The site on this YkgJ family cysteine cluster protein posed a problem of mixed chemistry. Exposed aromatic and aliphatic side chains lay among charged residues and backbone polar groups, so a binder had to cover nonpolar surface while accommodating groups that are costly to strip of water. All structures and binding effects described here were computed with a model, not measured.

Target sequence: MPDRWWNGAGDRPAGEAETYARLEAAVRDRDMRACDGCTRCAMRCVDGIDLSYPEFARLVRAAMAMPAPERARVLGQDKVLHWGEGAVVALCPFLDRDTDRCAIYPVRPLICRLFGYAPWLPCPTGKQNDSIEGAVEIMVEYASLERHPLRAWLRRYGLQLPGLSDDIE

The starting design was a 66-residue minibinder: MKKSIEKYKEKLLELLEKYKIKISDKSVEEFIKEFAKYGEPAESLLEELMRIHLKSFILEKEIYKR

Structure prediction before any mutation:
């Protein structure tokens, strides 16, 4: 799966990888000491966020690098929450419900990295309230990239991620 | 700003209907007030950011009512 997917990436638009790398670098070394040991962003881990292709590639590579039993444990957890009559909220497949932490934390997509650092993505505890300089511009440029949810990217390339549930929403 | 508030409310109501989520008019106003205080996001990100924020807002209101 990853080997064919890796080798097929040569048809991506020019500049896509470079644009993402610059955006990622702009947020890479921000002070995250307030987040050490914190689990409160678990409430922000919703399924179906849009990923740029570089994010999709890193995410799948990281998921496949997990020990297979650990990957199966996390992805097999119930991620469906029911609200009243008929409403369903799906949590991110990579939210580890045993720890309330992201199982792929080091390779989180840009949106996930911006909680507490961007205007529309507040830290739920308030401990990380300061936007980084340029966060609005970063989000605008990120919006210019082709982005799709994880399962849509997988379908586009004819790939499957072992243990990943079907799209509920 | 007034146009932005109306646009956000319209989008929120669309998402609530899509996901079959029922919340009070008071909760709708609280969501919009909170979402709008950060300014206007890029148009292509509006739905994604609102969807993320909506699910989080509802989870906090229903699961962590304290």

Each variant was made from, and compared with, the best design so far, called the incumbent. A substitution was carried forward only if it ranked better.

## Variant 1: Ile21Leu

Ile21Leu ranked about level with the starting design. In this binder loop, isoleucine had only grazed target Ala87, whereas leucine lay against both Ala87 and Trp83. The added nonpolar contact brought no predicted benefit.

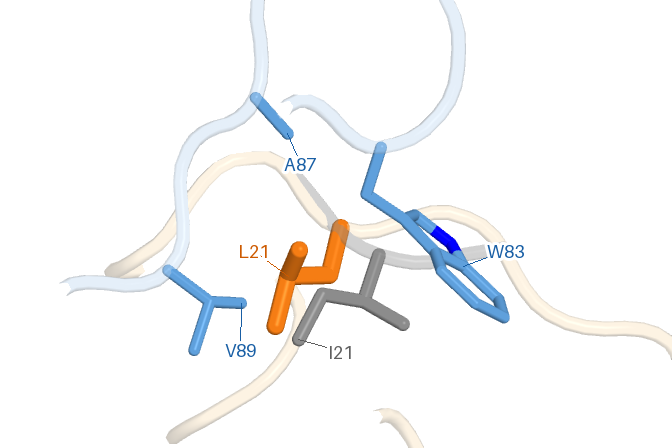
Ile21Leu beside target Trp83, Ala87 and Val89, with the old side chain in gray, the new one in orange and target residues in blue. Throughout, dashed lines are the polar contacts of just the one model drawn; the discussion ignores those that don't recur across predictions.

## Variant 2: Ile58Met

Ile58Met, in the binder's fourth helix, was expected neither to help nor to hurt. Both side chains rested on target Trp83, suggesting that the indole accepted a branched or a flexible nonpolar partner equally well.

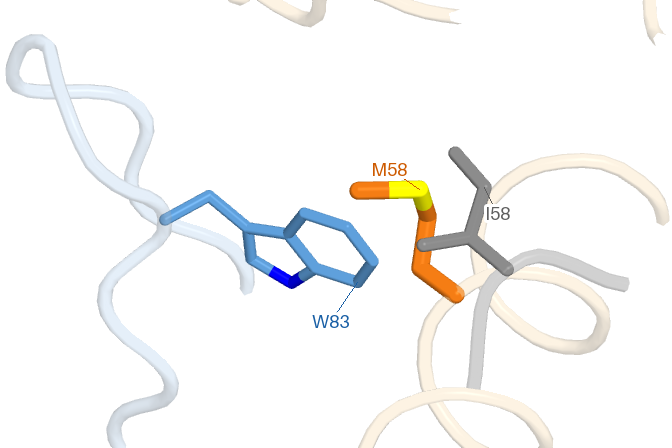
Ile58Met beside target Trp83.

## Variant 3: Leu59Trp

The ranking was essentially unchanged by Leu59Trp, in the same helix. Leucine had contacted target Trp83, while the larger tryptophan met Ala42, Met43, Leu81 and Leu91 instead. There was apparently room for a ring, but no advantage in it.

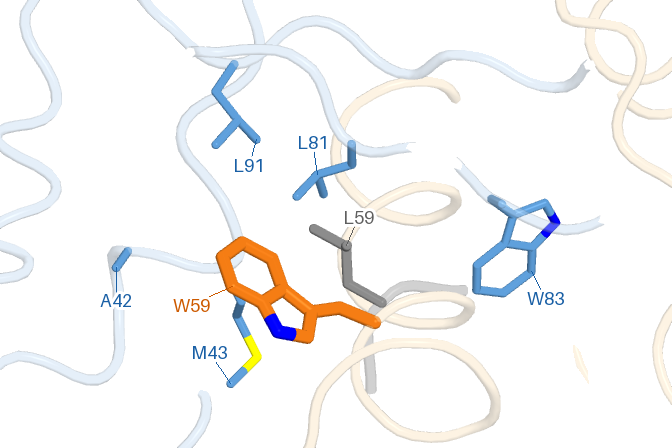
Leu59Trp among target Ala42, Met43, Leu81, Trp83 and Leu91.

## Variant 4: Ile52Glu

Ile52Glu was expected to reduce affinity. The fourth-helix isoleucine had sat against target Ile49, and the glutamate variant could not be placed reliably. A plausible cause was the cost of desolvating a carboxylate in largely nonpolar surroundings.

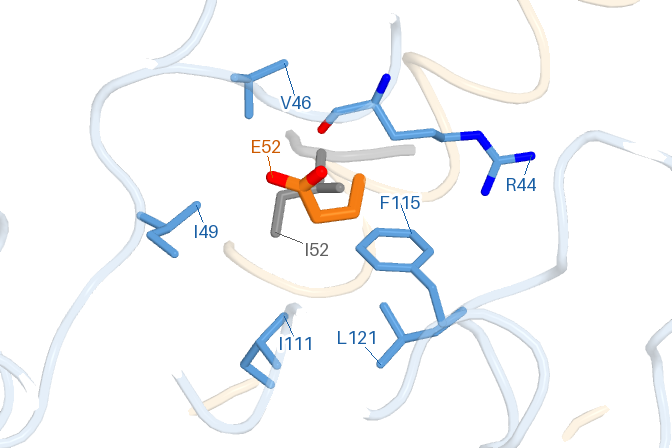
Ile52Glu with target Arg44, Val46, Ile49, Ile111, Phe115 and Leu121.

## Variant 5: Glu48Lys

Glu48Lys ranked far worse than the incumbent. This fourth-helix glutamate had formed a salt bridge with target Arg147 and a hydrogen bond to the backbone of target Asp50, despite lying against that residue's like charge. The lysine variant had no dependable modelled arrangement. Charge reversal probably replaced attraction to Arg147 with repulsion and sacrificed the hydrogen bond, outweighing any attraction to Asp50.

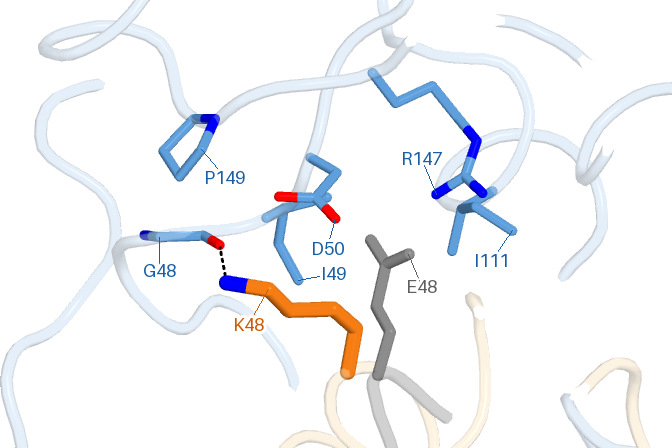
Glu48Lys with target Gly48, Ile49, Asp50, Ile111, Arg147 and Pro149.

## Variant 6: Pro41Tyr

No clear change in affinity was predicted for Pro41Tyr, in the binder's third helix. Tyrosine kept proline's contact with target Trp120 and also reached Pro119 and Val136. However, binder Gly39 lost its backbone hydrogen bond to Trp120, and binder Leu49 parted from target Met139. These losses may have offset the gains.

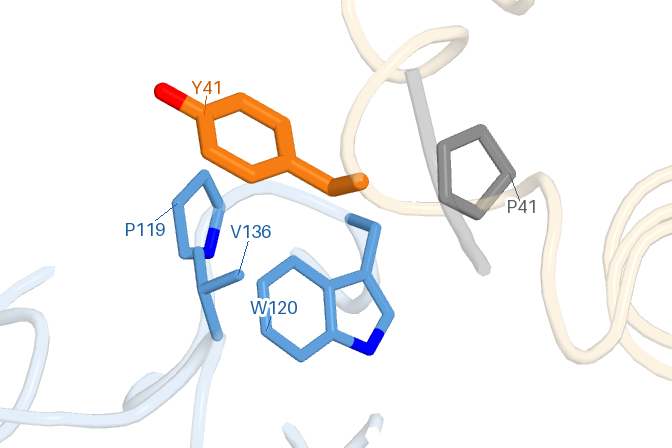
Pro41Tyr beside target Pro119, Trp120 and Val136.

## Variant 7: Arg51Lys

Arg51Lys ranked much like the incumbent. From the fourth helix, lysine preserved both the positive charge and arginine's hydrogen bond to the backbone of target Gly48.

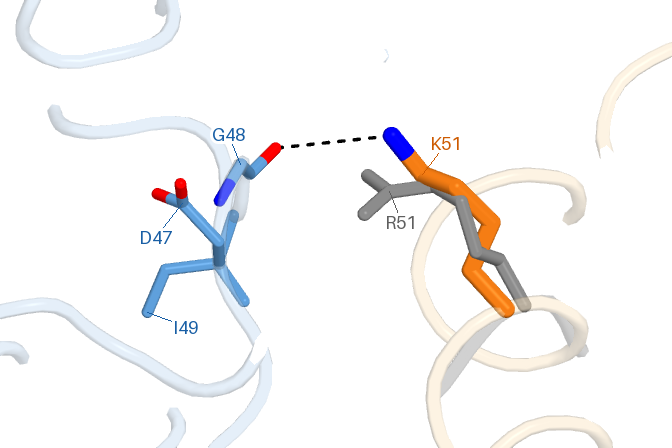
Arg51Lys near target Asp47, Gly48 and Ile49.

## Variant 8: Arg51Leu

Arg51Leu was also expected to be neutral. Leucine could not supply the hydrogen bond to target Gly48 and found no lasting partner. That bond therefore seemed to contribute little, perhaps because water could satisfy the same backbone group.

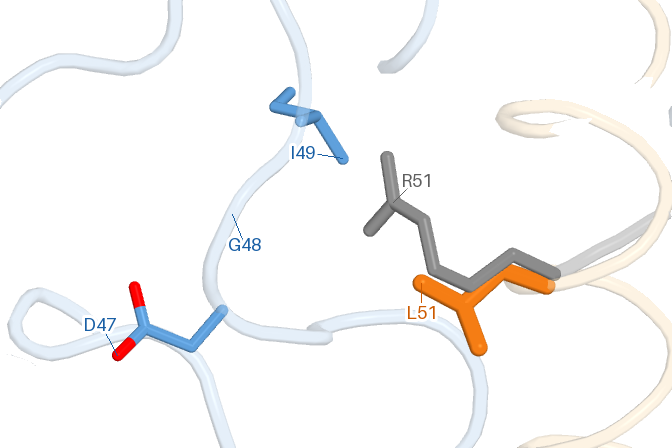
Arg51Leu near target Asp47, Gly48 and Ile49.

## Variant 9: Ile52Trp

With Ile52Trp, predicted affinity stayed about the same. Tryptophan retained the contact with target Ile49 and extended to Arg44, Ile111, Phe115 and Leu121. Meanwhile, binder Arg51 lost its hydrogen bond to target Gly48, and binder Arg66 approached the like charge of target Arg40. Taken with the glutamate result, this suggested that nonpolar character mattered more than size here.

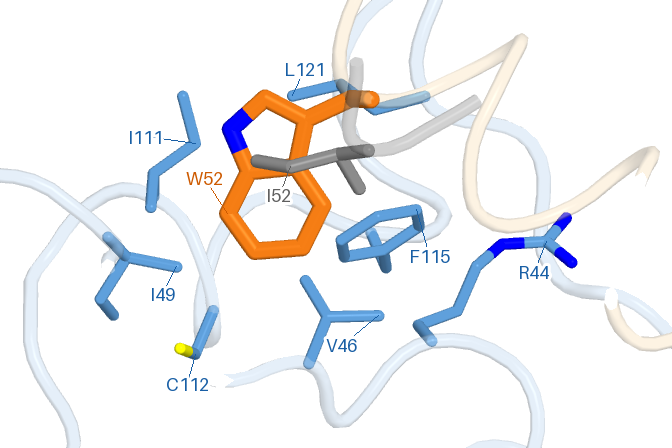
Ile52Trp among target Arg44, Val46, Ile49, Ile111, Cys112, Phe115 and Leu121.

## Variant 10: Ser56Ile

Ser56Ile was expected to enhance affinity, and this variant became the incumbent. The fourth-helix serine had touched target Arg44, while isoleucine reached Phe115 as well. Nearby, binder Lys55 gained a hydrogen bond to the backbone of target Asp47, and binder Ile58 met target Val89. The larger nonpolar side chain probably covered aromatic surface that serine had left open, and may have helped seat the helix.

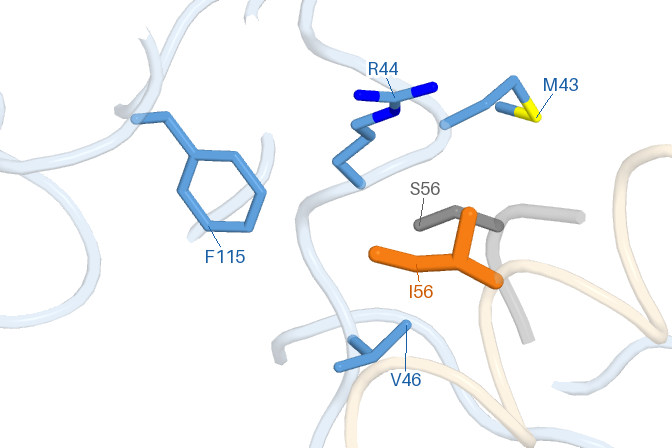
Ser56Ile with target Met43, Arg44, Val46 and Phe115.

## Variant 11: Arg66Asp

Arg66Asp, at the binder's C terminus, left the ranking about where it was. Arginine had just brushed target Met43, and aspartate made no persistent contact. Tolerance of a charge reversal suggested a peripheral position.

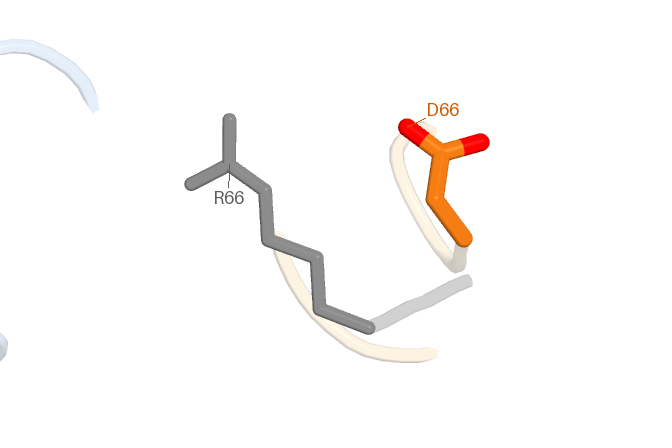
Arg66Asp, with the old binder superimposed on the new pose and no target residue near enough to draw.

## Variant 12: Glu62Arg

Glu62Arg was predicted to make little difference. The fourth-helix glutamate had leaned on target Trp83, whereas arginine formed a hydrogen bond to the backbone of target His82. Binder Ile63 and Tyr64 lost contact with target Trp83 and Leu81, respectively, so a polar gain may have been balanced by poorer packing.

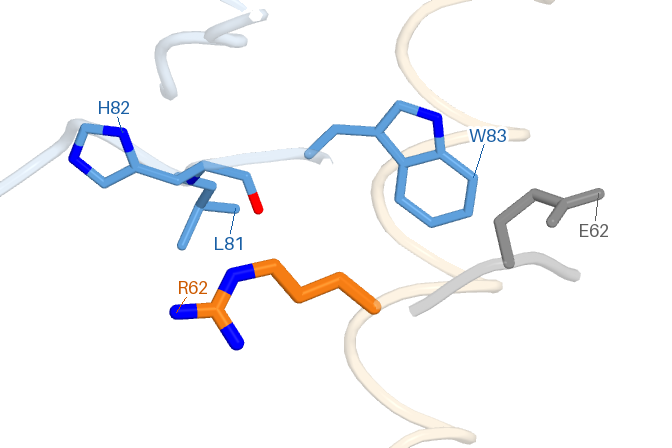
Glu62Arg near target Leu81, His82 and Trp83, with the old binder superimposed on the new pose.

## Variant 13: Leu45Ile

Leu45Ile, in the loop before the fourth helix, ranked alongside the incumbent. Isoleucine kept leucine's contacts with target Met139 and Ala143 and added Val140. Binder Lys22 gained a salt bridge with target Glu85, while binder Glu48 no longer pressed against target Asp50. Either isomer appeared to suit this nonpolar stretch of target helix.

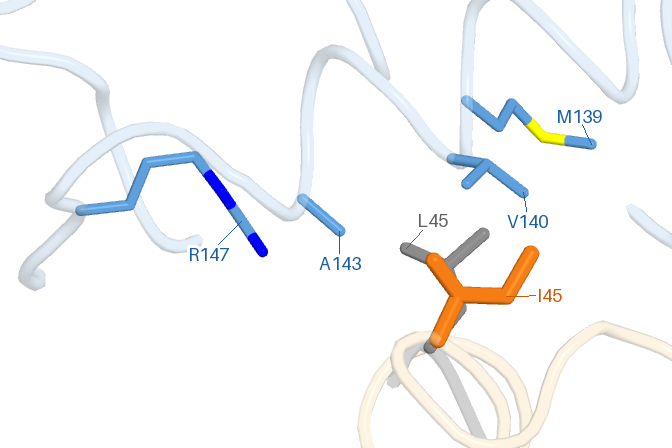
Leu45Ile beside target Met139, Val140, Ala143 and Arg147.

## Variant 14: Pro41Val

Neither gain nor loss was expected from Pro41Val. Valine lay against target Trp120, as proline had. Together with the tyrosine result, this implied that the contact did not require proline's ring.

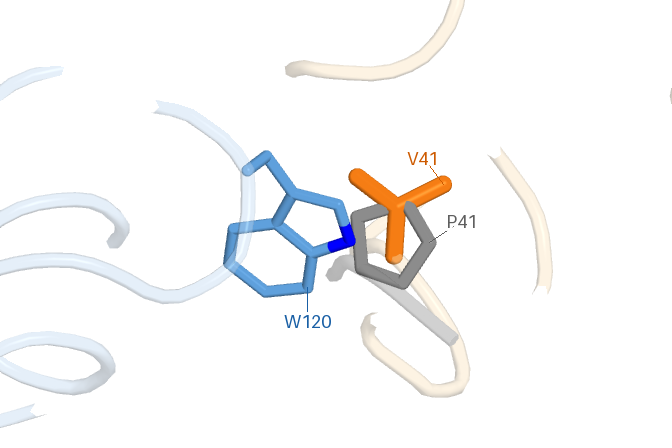
Pro41Val beside target Trp120.

## Variant 15: Leu59Ile

Leu59Ile ranked better and was carried forward with Ser56Ile. In the incumbent, the leucine now contacted target Leu81, Val89 and Leu91. Isoleucine kept Leu81 and Val89 but exchanged Leu91 for Met43, and binder Tyr64 lost contact with target Leu81. The contacts alone did not explain the improvement. Since tryptophan had earlier reached Met43 without benefit, the fit of the branched side chain may have mattered more.

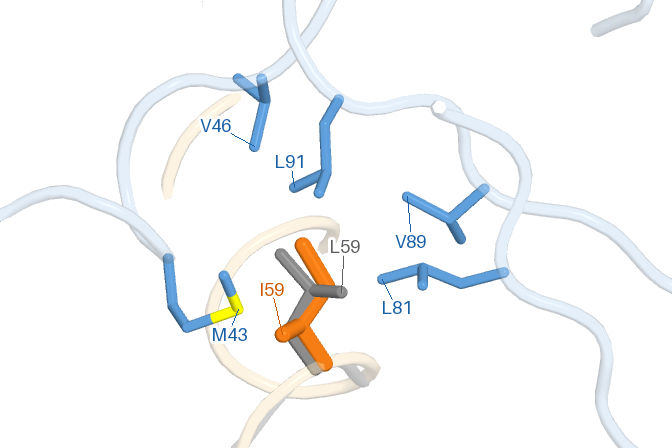
Leu59Ile among target Met43, Val46, Leu81, Val89 and Leu91.

## Variant 16: Ile23Leu

Ile23Leu had no appreciable effect on the ranking. This loop isoleucine had lacked a consistent partner, whereas leucine reached target Trp83. Binder Leu49 also lost contact with target Leu121. As at position 21, a new approach to Trp83 did not raise predicted affinity.

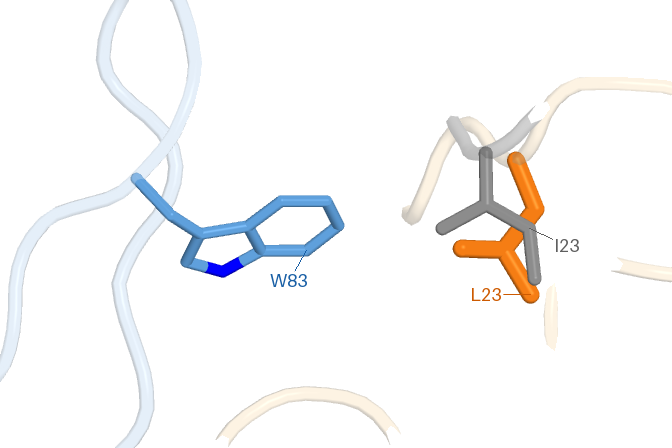
Ile23Leu beside target Trp83.

## Variant 17: Ser44Ile

Ser44Ile was expected to help, and it joined the two retained substitutions in a new incumbent. The third-helix serine had only skimmed target Ala143. Isoleucine settled against target Val140, and binder Glu40 gained contact with target Val136. Binder Gly39 lost its backbone hydrogen bond to target Trp120, and binder Leu49 left target Leu121 and Met139. Better coverage of the nonpolar target helix presumably outweighed those losses.

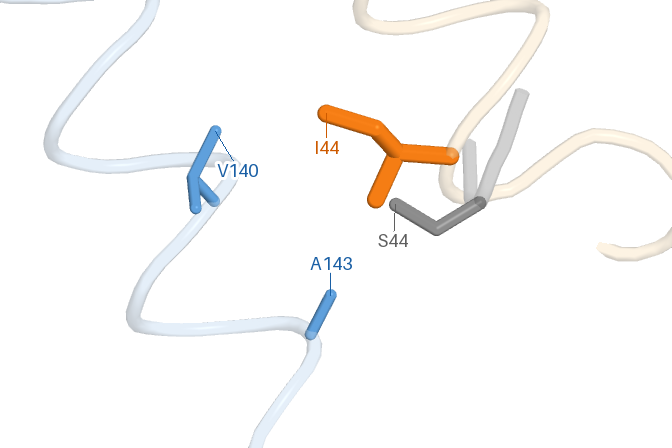
Ser44Ile beside target Val140 and Ala143.

## Variant 18: Arg66Gln

Arg66Gln ranked about the same as the incumbent. The terminal arginine had rested on target Met43, and glutamine did not maintain a contact. Like the aspartate result, this suggested that the terminus contributed little.

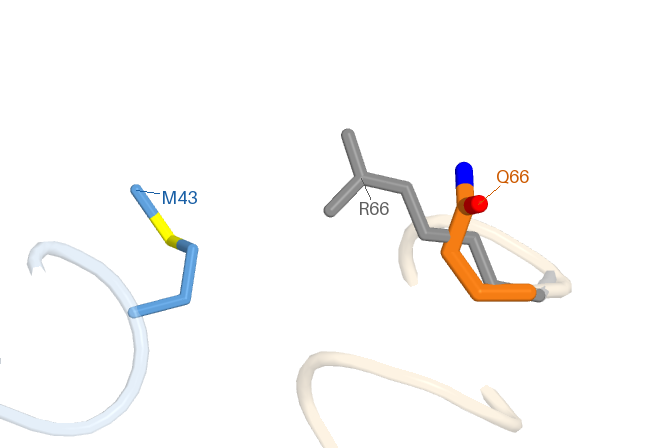
Arg66Gln near target Met43.

## The resulting design

The best design overall was variant 17, carrying Ser44Ile, Ser56Ile and Leu59Ile. It ranked far better than the starting design, and its interface was modelled with confidence.

Final sequence: MKKSIEKYKEKLLELLEKYKIKISDKSVEEFIKEFAKYGEPAEILLEELMRIHLKIFIIEKEIYKR

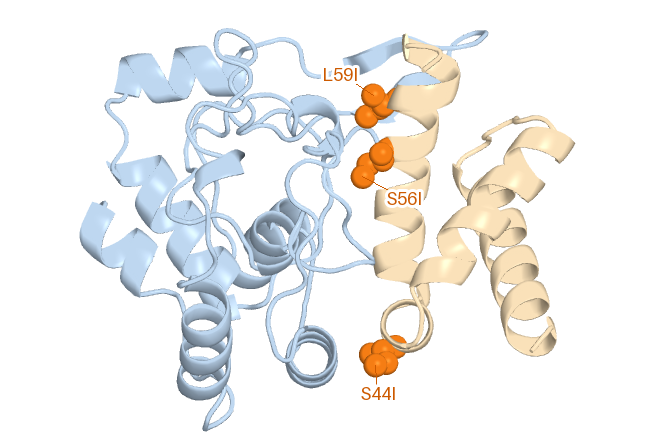
The final complex, with the target in pale blue, the binder in pale orange and side chains that differ from the start as orange spheres.

The predictions favored a fourth helix with a nonpolar face anchored by an acidic residue. Binder Glu48 paired with target Arg147, and binder Ile52 covered target Ile49. Isoleucine was preferred to serine at binder position 56, against target Arg44 and Phe115, and to leucine at 59, against target Leu81 and Val89. On the third helix, isoleucine at 44 suited target Val140.

Around this core, binder Tyr38, Pro41, Leu49 and His53 engaged target Trp120, while binder positions 21, 23, 58, 62 and 63 surrounded target Trp83. Binder Lys55 bonded to the backbone of target Asp47, and binder Glu60 paired with target Arg44. Several of these positions were never varied, so their importance remained untested. Positions 51 and 66 tolerated quite different chemistry.

The predictions argued against a positive charge at binder position 48 or a negative one at 52, and gave no reward for aromatic bulk at 41, 52 or 59. They favored preserving the acidic anchor and placing compact, branched hydrocarbon side chains where the target's nonpolar surface was incompletely covered.